A tryptophan on a β-strand was the most distinctive residue of the binding site on the target, a PaaI family thioesterase from Euzebyales. Around it lay a mixture of hydrophobic and charged side chains, mostly on strands. All structures and effects on binding described here came from computation rather than measurement.

Target sequence (possibly one domain of the protein): MPTPEEVRRRFAGTPLYPLLGIALVEIEPDRVVAAMTAAAVHCNIDGVVHGGLYGLLADTAMGCAARTGQSAGSRNKTLEMSVDFFAGAAAGDRLRAEGVVTARAGRFAWAEATVTAAPGDEPPRPIGRARSLNYEVPSG

Starting design, a 68-residue minibinder: MRRRRPMSPELRRRFREVKASLRRQVDAVQRLVAAGELDREELAELGEALGEAHHRQIEALRREWEAE

Structure prediction before any mutation:
Amino acid sequence: MPTPEEVRRRFAGTPLYPLLGIALVEIEPDRVVAAMTAAAVHCNIDGVVHGGLYGLLADTAMGCAARTGQSAGSRNKTLEMSVDFFAGAAAGDRLRAEGVVTARAGRFAWAEATVTAAPGDEPPRPIGRARSLNYEVPSG
Amino acid sequence: MRRRRPMSPELRRRFREVKASLRRQVDAVQRLVAAGELDREELAELGEALGEAHHRQIEALRREWEAE
């Protein structure tokens, strides 16, 4: 099974994440937290964070959580995902997605995520929620 | 005899979304079957797991409803 180090290494090899400022801040079996700080580049003209980034951050957390139970050399594929949007976020907000695997069967993993935003020094508040079905694509 | 309280519009929407998610998951699995990615044993195991995952989600929403 991939170790936290293997999950982090594959994550670090993906150029999209440093480009957007996304990092994995906690990696445990079946639980991964991804984080980013919103900046102007993440926002529309009104300074509101694009809702698609809630989905990306959540899928990152859920997919990496699924990876912790998959075979070395395999890849995770998100087969289905849904995202609920509760509230907006703005530049400067610290965003987090906590992805948790809730069930596994064979090459499949069901995951859920909560997405929170923490403006300034304020406590984090929920801004979205996601669910996904993940599939382990075997190595060659 | 006893009736349940009316479900809030938000909770009702979440019940609908859980059911829609199950449908999408079944569709995704069926595409894997059509592509030859699953054998019979994997499909049977998956069917049980889909049912269990759905049941857990529904029960969690029922607990929220009872707590409202």

The binder met the site with two helices and the loop between them. Helix 1 ran past target D84, R131, E80 and L79, the loop lay beside target R107 and F108, and helix 2 covered the tryptophan, W110. Each candidate was compared with the parent sequence, meaning the best design up to that point.

## Candidate 1

R24->K lowered predicted affinity. In helix 1 of the parent, R24 packed against target E80 and formed a salt bridge with it, whereas the lysine variant could not be docked with confidence. Positive charge alone was apparently insufficient, perhaps because lysine lacks the flat guanidinium group that can engage both oxygens of a carboxylate.

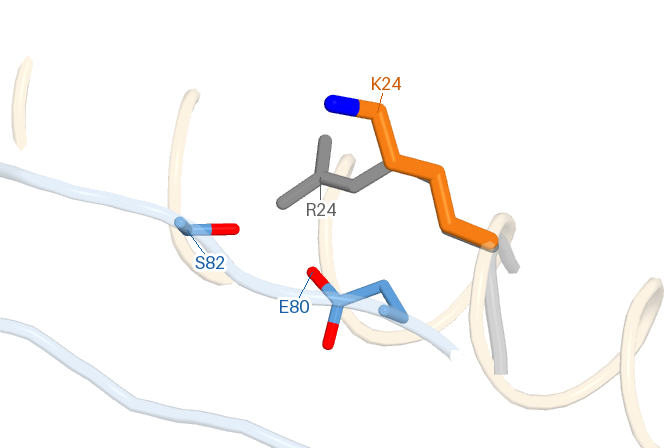
R24->K beside target E80 and S82, with the old side chain in gray, the new one in orange and target residues in blue. Here and below, any dashes link polar atoms that lie close in one sampled model; some don't hold up in repeat predictions, and the text doesn't count them.

## Candidate 2

With L50->W, predicted affinity stayed about level. Both side chains at this helix 2 position packed against target W110. Binder V29 and R56 gained packing on target F108 and T102, but the salt bridges from binder R13 to target D84 and binder E17 to target R131 disappeared. These changes may have offset each other, and the mutation was not kept.

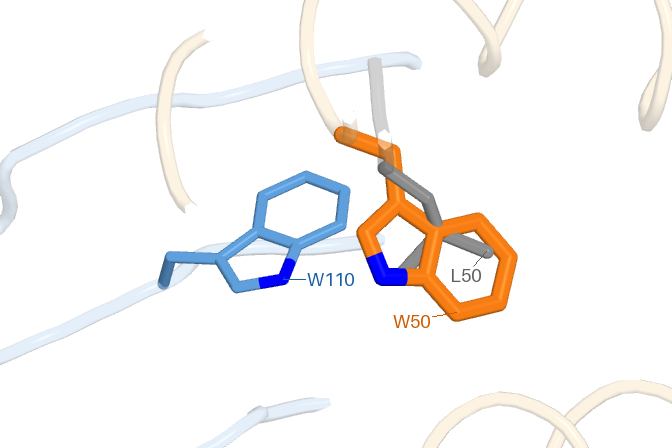
L50->W with target W110.

## Candidate 3

R24->Y + A28->S + R31->K was expected to reduce affinity. In helix 1 of the parent, R24 paired with target E80, A28 rested against target L79, and R31 had no stable partner. The variant had no reliable binding mode. Losing arginine or placing a hydroxyl beside a leucine could each have been costly, but their effects could not be separated.

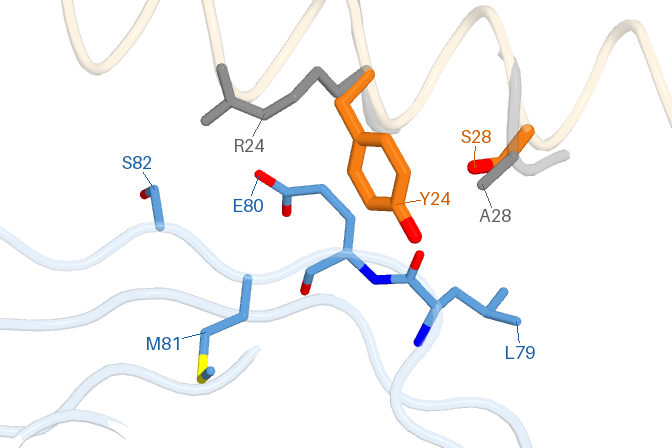
R24->Y and A28->S, with the variant laid onto the parent's pose, near target L79, E80, M81 and S82.

## Candidate 4

Predicted affinity fell with R13->M + Q57->I. The parent's R13, in helix 1, formed a salt bridge with target D84, and Q57, in helix 2, grazed target E112. Both mutations put a hydrophobic group in place of a polar one near a carboxylate. The resulting complex was too uncertain to interpret, and neither mutation could be singled out.

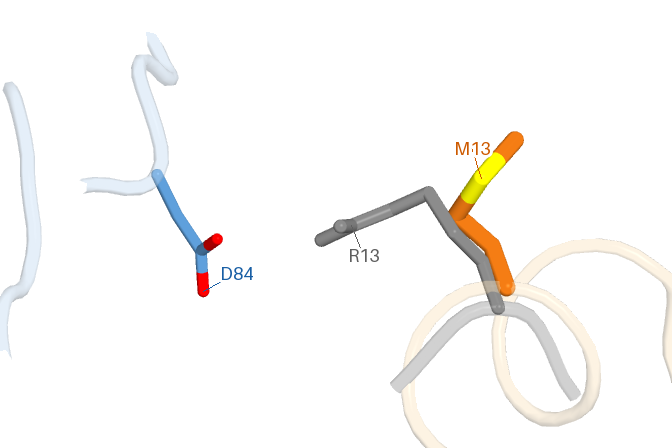
R13->M with target D84.

## Candidate 5

R24->M brought a fall in predicted affinity. Methionine has much of arginine's length and flexibility but cannot form a salt bridge with target E80, and no dependable pose emerged. Together with the lysine result, this suggested that the position needed arginine's particular combination of charge and shape.

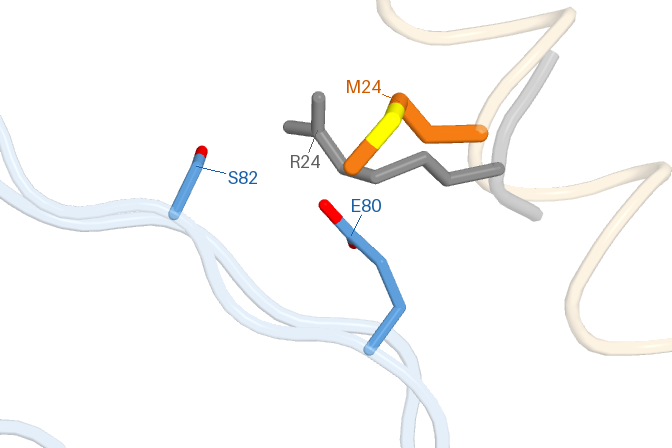
R24->M with target E80 and S82.

## Candidate 6

A53->V was expected to enhance affinity greatly. Alanine at this helix 2 position already touched target W110, and valine kept that contact, while binder E45 gained packing on target A105. The added methyl groups probably covered the indole ring more fully. This candidate became the parent sequence.

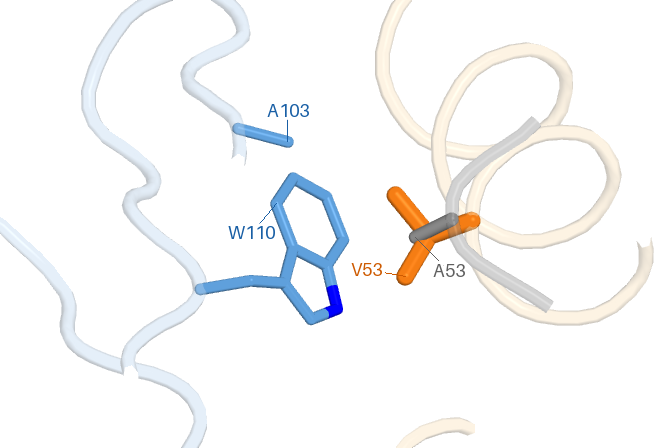
A53->V with target A103 and W110.

## Candidate 7

For L50->Y, predicted affinity dropped. Tyrosine packed on target W110 as leucine had, and binder V29 gained contact with target F108. However, binder E45 left target A105, and a hydrogen bond that the current parent made from E37 to target Y135 was lost. Bulk alone was an unlikely explanation, since the larger tryptophan had been tolerated, albeit in the earlier parent.

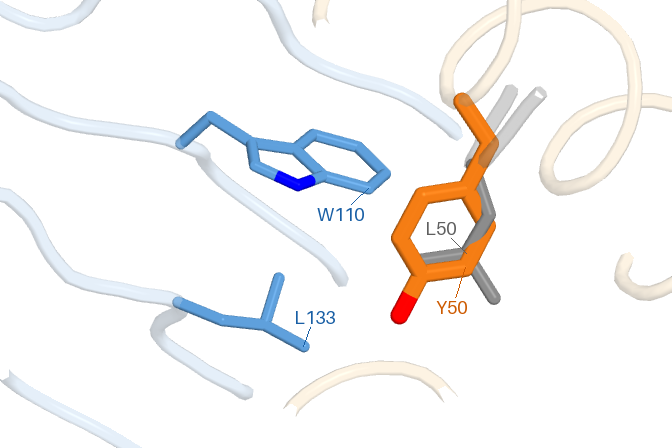
L50->Y with target W110 and L133.

## Candidate 8

R24->L was expected to reduce affinity. Leucine still packed against target E80, but the salt bridge was gone. Hydrophobic contact seemed unable to stand in for the arginine–carboxylate pair, and R24 was retained.

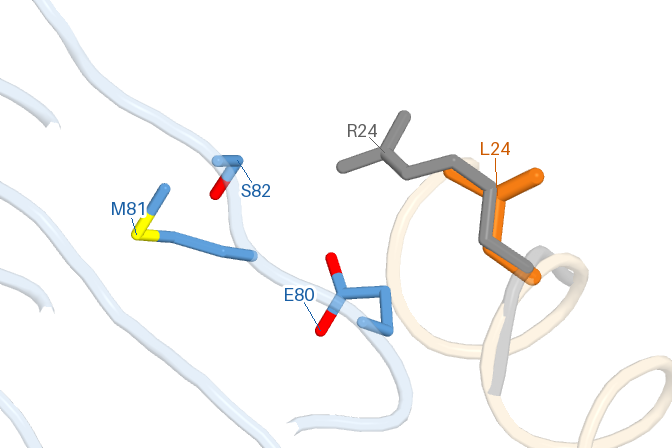
R24->L with target E80, M81 and S82.

## Candidate 9

After V29->Y, predicted affinity fell sharply. The helix 1 valine had only brushed target L133, and tyrosine found no lasting partner. Instead the binder shifted: S21 lost its hydrogen bond to target E80, while R24 lost its packing there and approached the like-charged target R131. New packing from binder Q25 on target W110 and binder A28 on target E80 did not compensate. The ring was probably too large for the original arrangement.

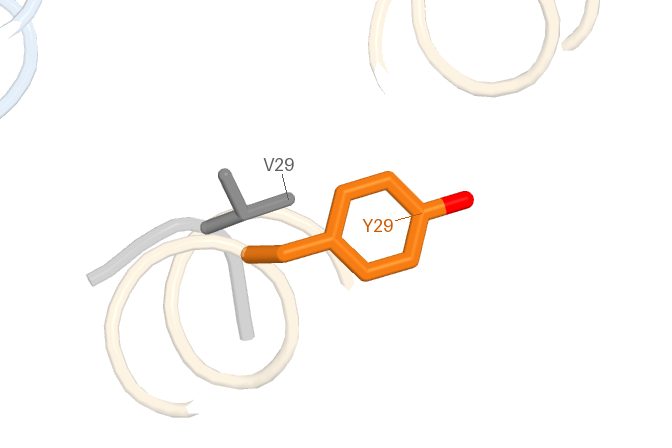
V29->Y, with the old binder laid onto the new pose and no target residue close enough to be drawn.

## Candidate 10

E37->Q + L46->I left predicted affinity essentially unchanged. In the loop, Q37 preserved the backbone hydrogen bond to target R107 but lost the hydrogen bond to target Y135. In helix 2, I46 packed on target F108 and W110 as leucine had, and binder V29 also reached F108. These conservative mutations offered no net advantage and were not carried forward.

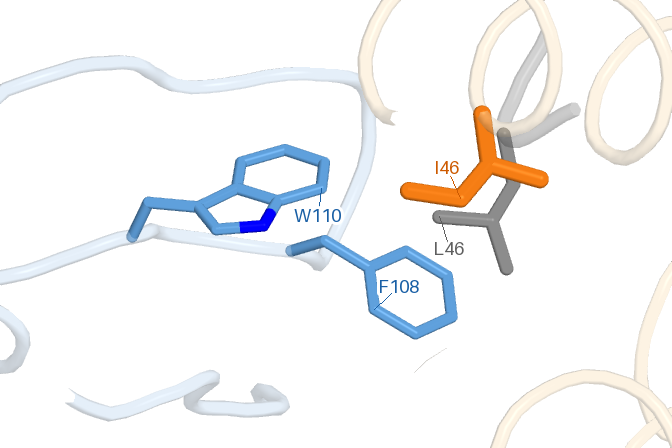
L46->I with target F108 and W110.

## Candidate 11

Predicted affinity rose with E17->S. Although this helix 1 glutamate had paired with target R131 in the starting design, in the current parent it sat close to the negative charge of target D84. Serine hydrogen-bonded to both D84 and R131. A small hydroxyl can donate and accept hydrogen bonds, so it probably suited these oppositely charged neighbors while relieving the repulsion. The mutation entered the parent sequence.

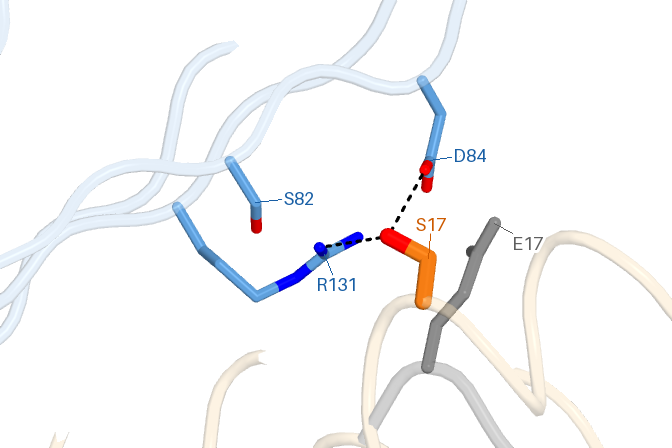
E17->S with target S82, D84 and R131.

## Candidate 12

L38->I made little difference to predicted affinity. Leucine and isoleucine both packed against target F108 from the binder's loop, suggesting that the branch point of the side chain mattered little here. The parent was left as it stood.

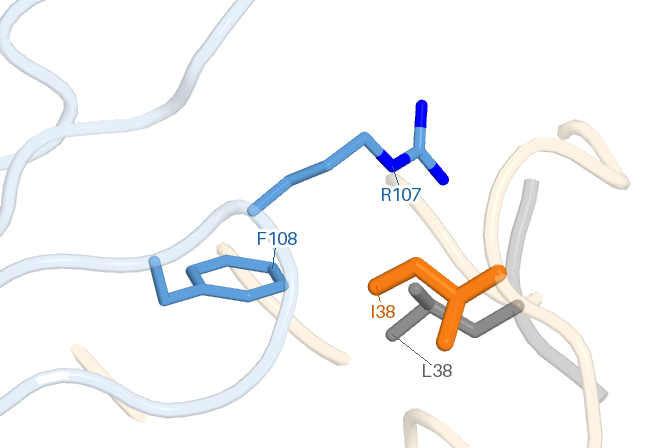
L38->I with target R107 and F108.

## Candidate 13

A49->V + L50->Q was expected to enhance affinity. In helix 2, V49 kept alanine's contact with target W110 and extended to target A105, while Q50 packed on W110 as leucine had. Binder V18 also gained packing on target R131. Valine may have filled spare room beside the indole, and glutamine can lie against an aromatic ring despite its polarity, but neither was tested alone. Both passed into the parent sequence.

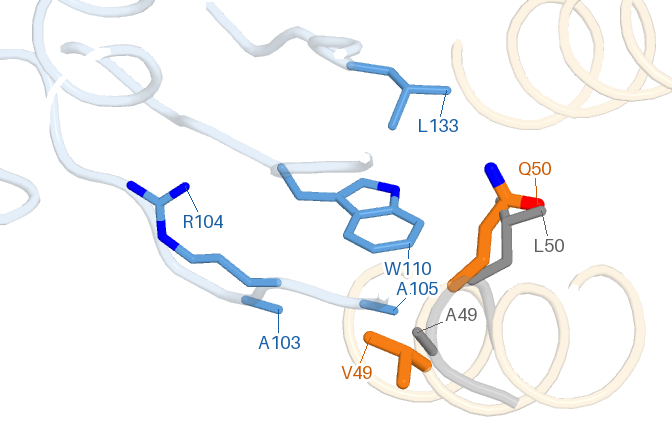
A49->V and L50->Q with target A103, R104, A105, W110 and L133.

## Candidate 14

With E10->Q + L38->I + L46->A, predicted affinity rose. In helix 1, Q10 packed on target F86, where glutamate had made no persistent contact. I38 stayed on target F108, and A46 kept F108 but no longer reached target W110. A neutral amide may have sat more easily against F86, and alanine may have left more room for the neighboring V49. L38->I had been neutral alone, which pointed toward the other mutations without distinguishing them. All three were carried forward.

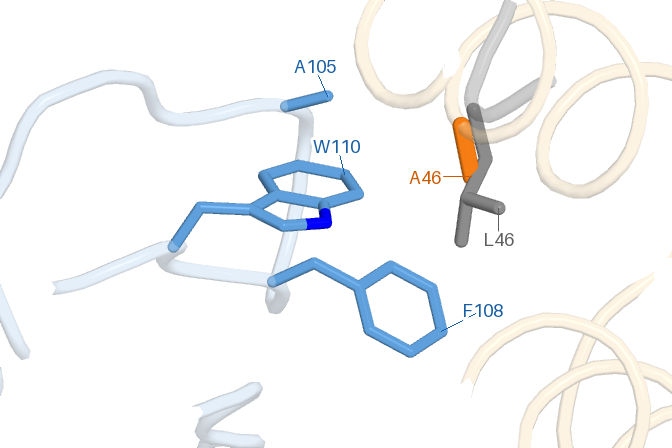
L46->A with target A105, F108 and W110.

## Candidate 15

V33->L had no appreciable effect on predicted affinity. Neither side chain at this helix 1 position engaged the target consistently, so the extra carbon presumably added nothing to the interface. Valine was retained.

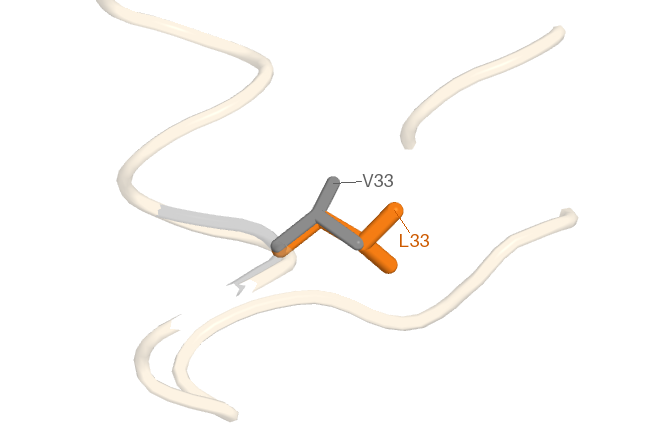
V33->L, with no target residue close enough to be drawn.

## Candidate 16

Q25->H was expected to reduce affinity. From helix 1, glutamine hydrogen-bonded to target E80 and W110 and packed on E80 and L133. Histidine kept the E80 and L133 contacts and added target S132, but lost the bond to W110. Binder S21 also lost its bond to E80 and binder V18 left target R131, although binder I38 reached target Y135. The rigid ring probably could not reproduce the bridging geometry of the amide, and Q25 stayed.

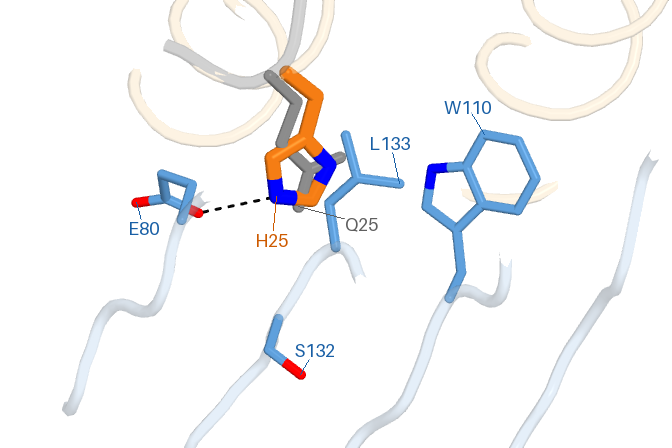
Q25->H with target E80, W110, S132 and L133.

## Candidate 17

Under V29->I, predicted affinity held roughly steady. Valine by now packed on target F108, and isoleucine added contact with target L133. The position seemed to accommodate an extra carbon, unlike a tyrosine ring, but without clear benefit, so the mutation was not adopted.

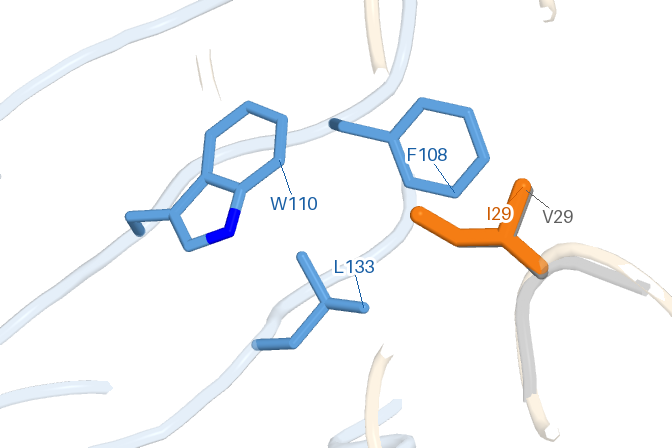
V29->I with target F108, W110 and L133.

## Final design and preferences of the site

Candidate 14 was the best design overall, with a confidently modelled interface and far higher predicted affinity than the start. It carried E10->Q + E17->S + L38->I + L46->A + A49->V + L50->Q + A53->V.

Final sequence: MRRRRPMSPQLRRRFRSVKASLRRQVDAVQRLVAAGEIDREELAEAGEVQGEVHHRQIEALRREWEAE

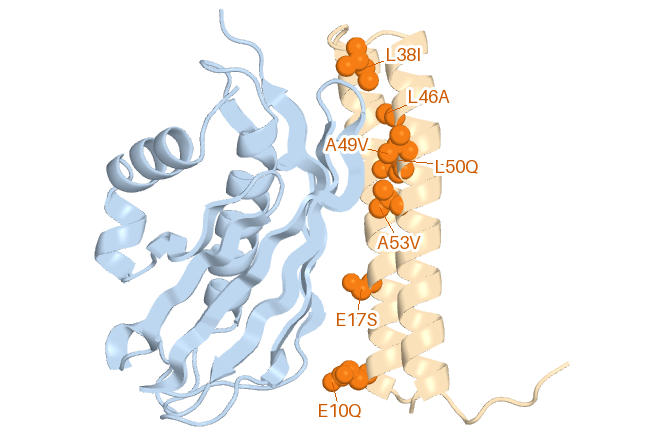
The final complex, with the target in pale blue, the binder in pale orange and side chains that differ from the start as orange spheres.

The predictions favored compact hydrophobic packing around target W110, most clearly from valine at binder position 53. V49 and Q50 were favored as a pair. Target F108 was covered by aliphatic side chains at binder positions 29, 32, 38 and 46, where exchanges to isoleucine at 29 or 38 made little difference.

On the polar side, the predictions favored binder R24 against target E80, Q25 bridging target E80 and W110, and a small, neutral S17 between target D84 and R131. Binder S21 supported E80, while E37 and E42 held target R107. The choices to avoid, by these computations, were any tested replacement of R24, histidine at 25, tyrosine at 29 or 50, and a negative charge at 17 beside target D84.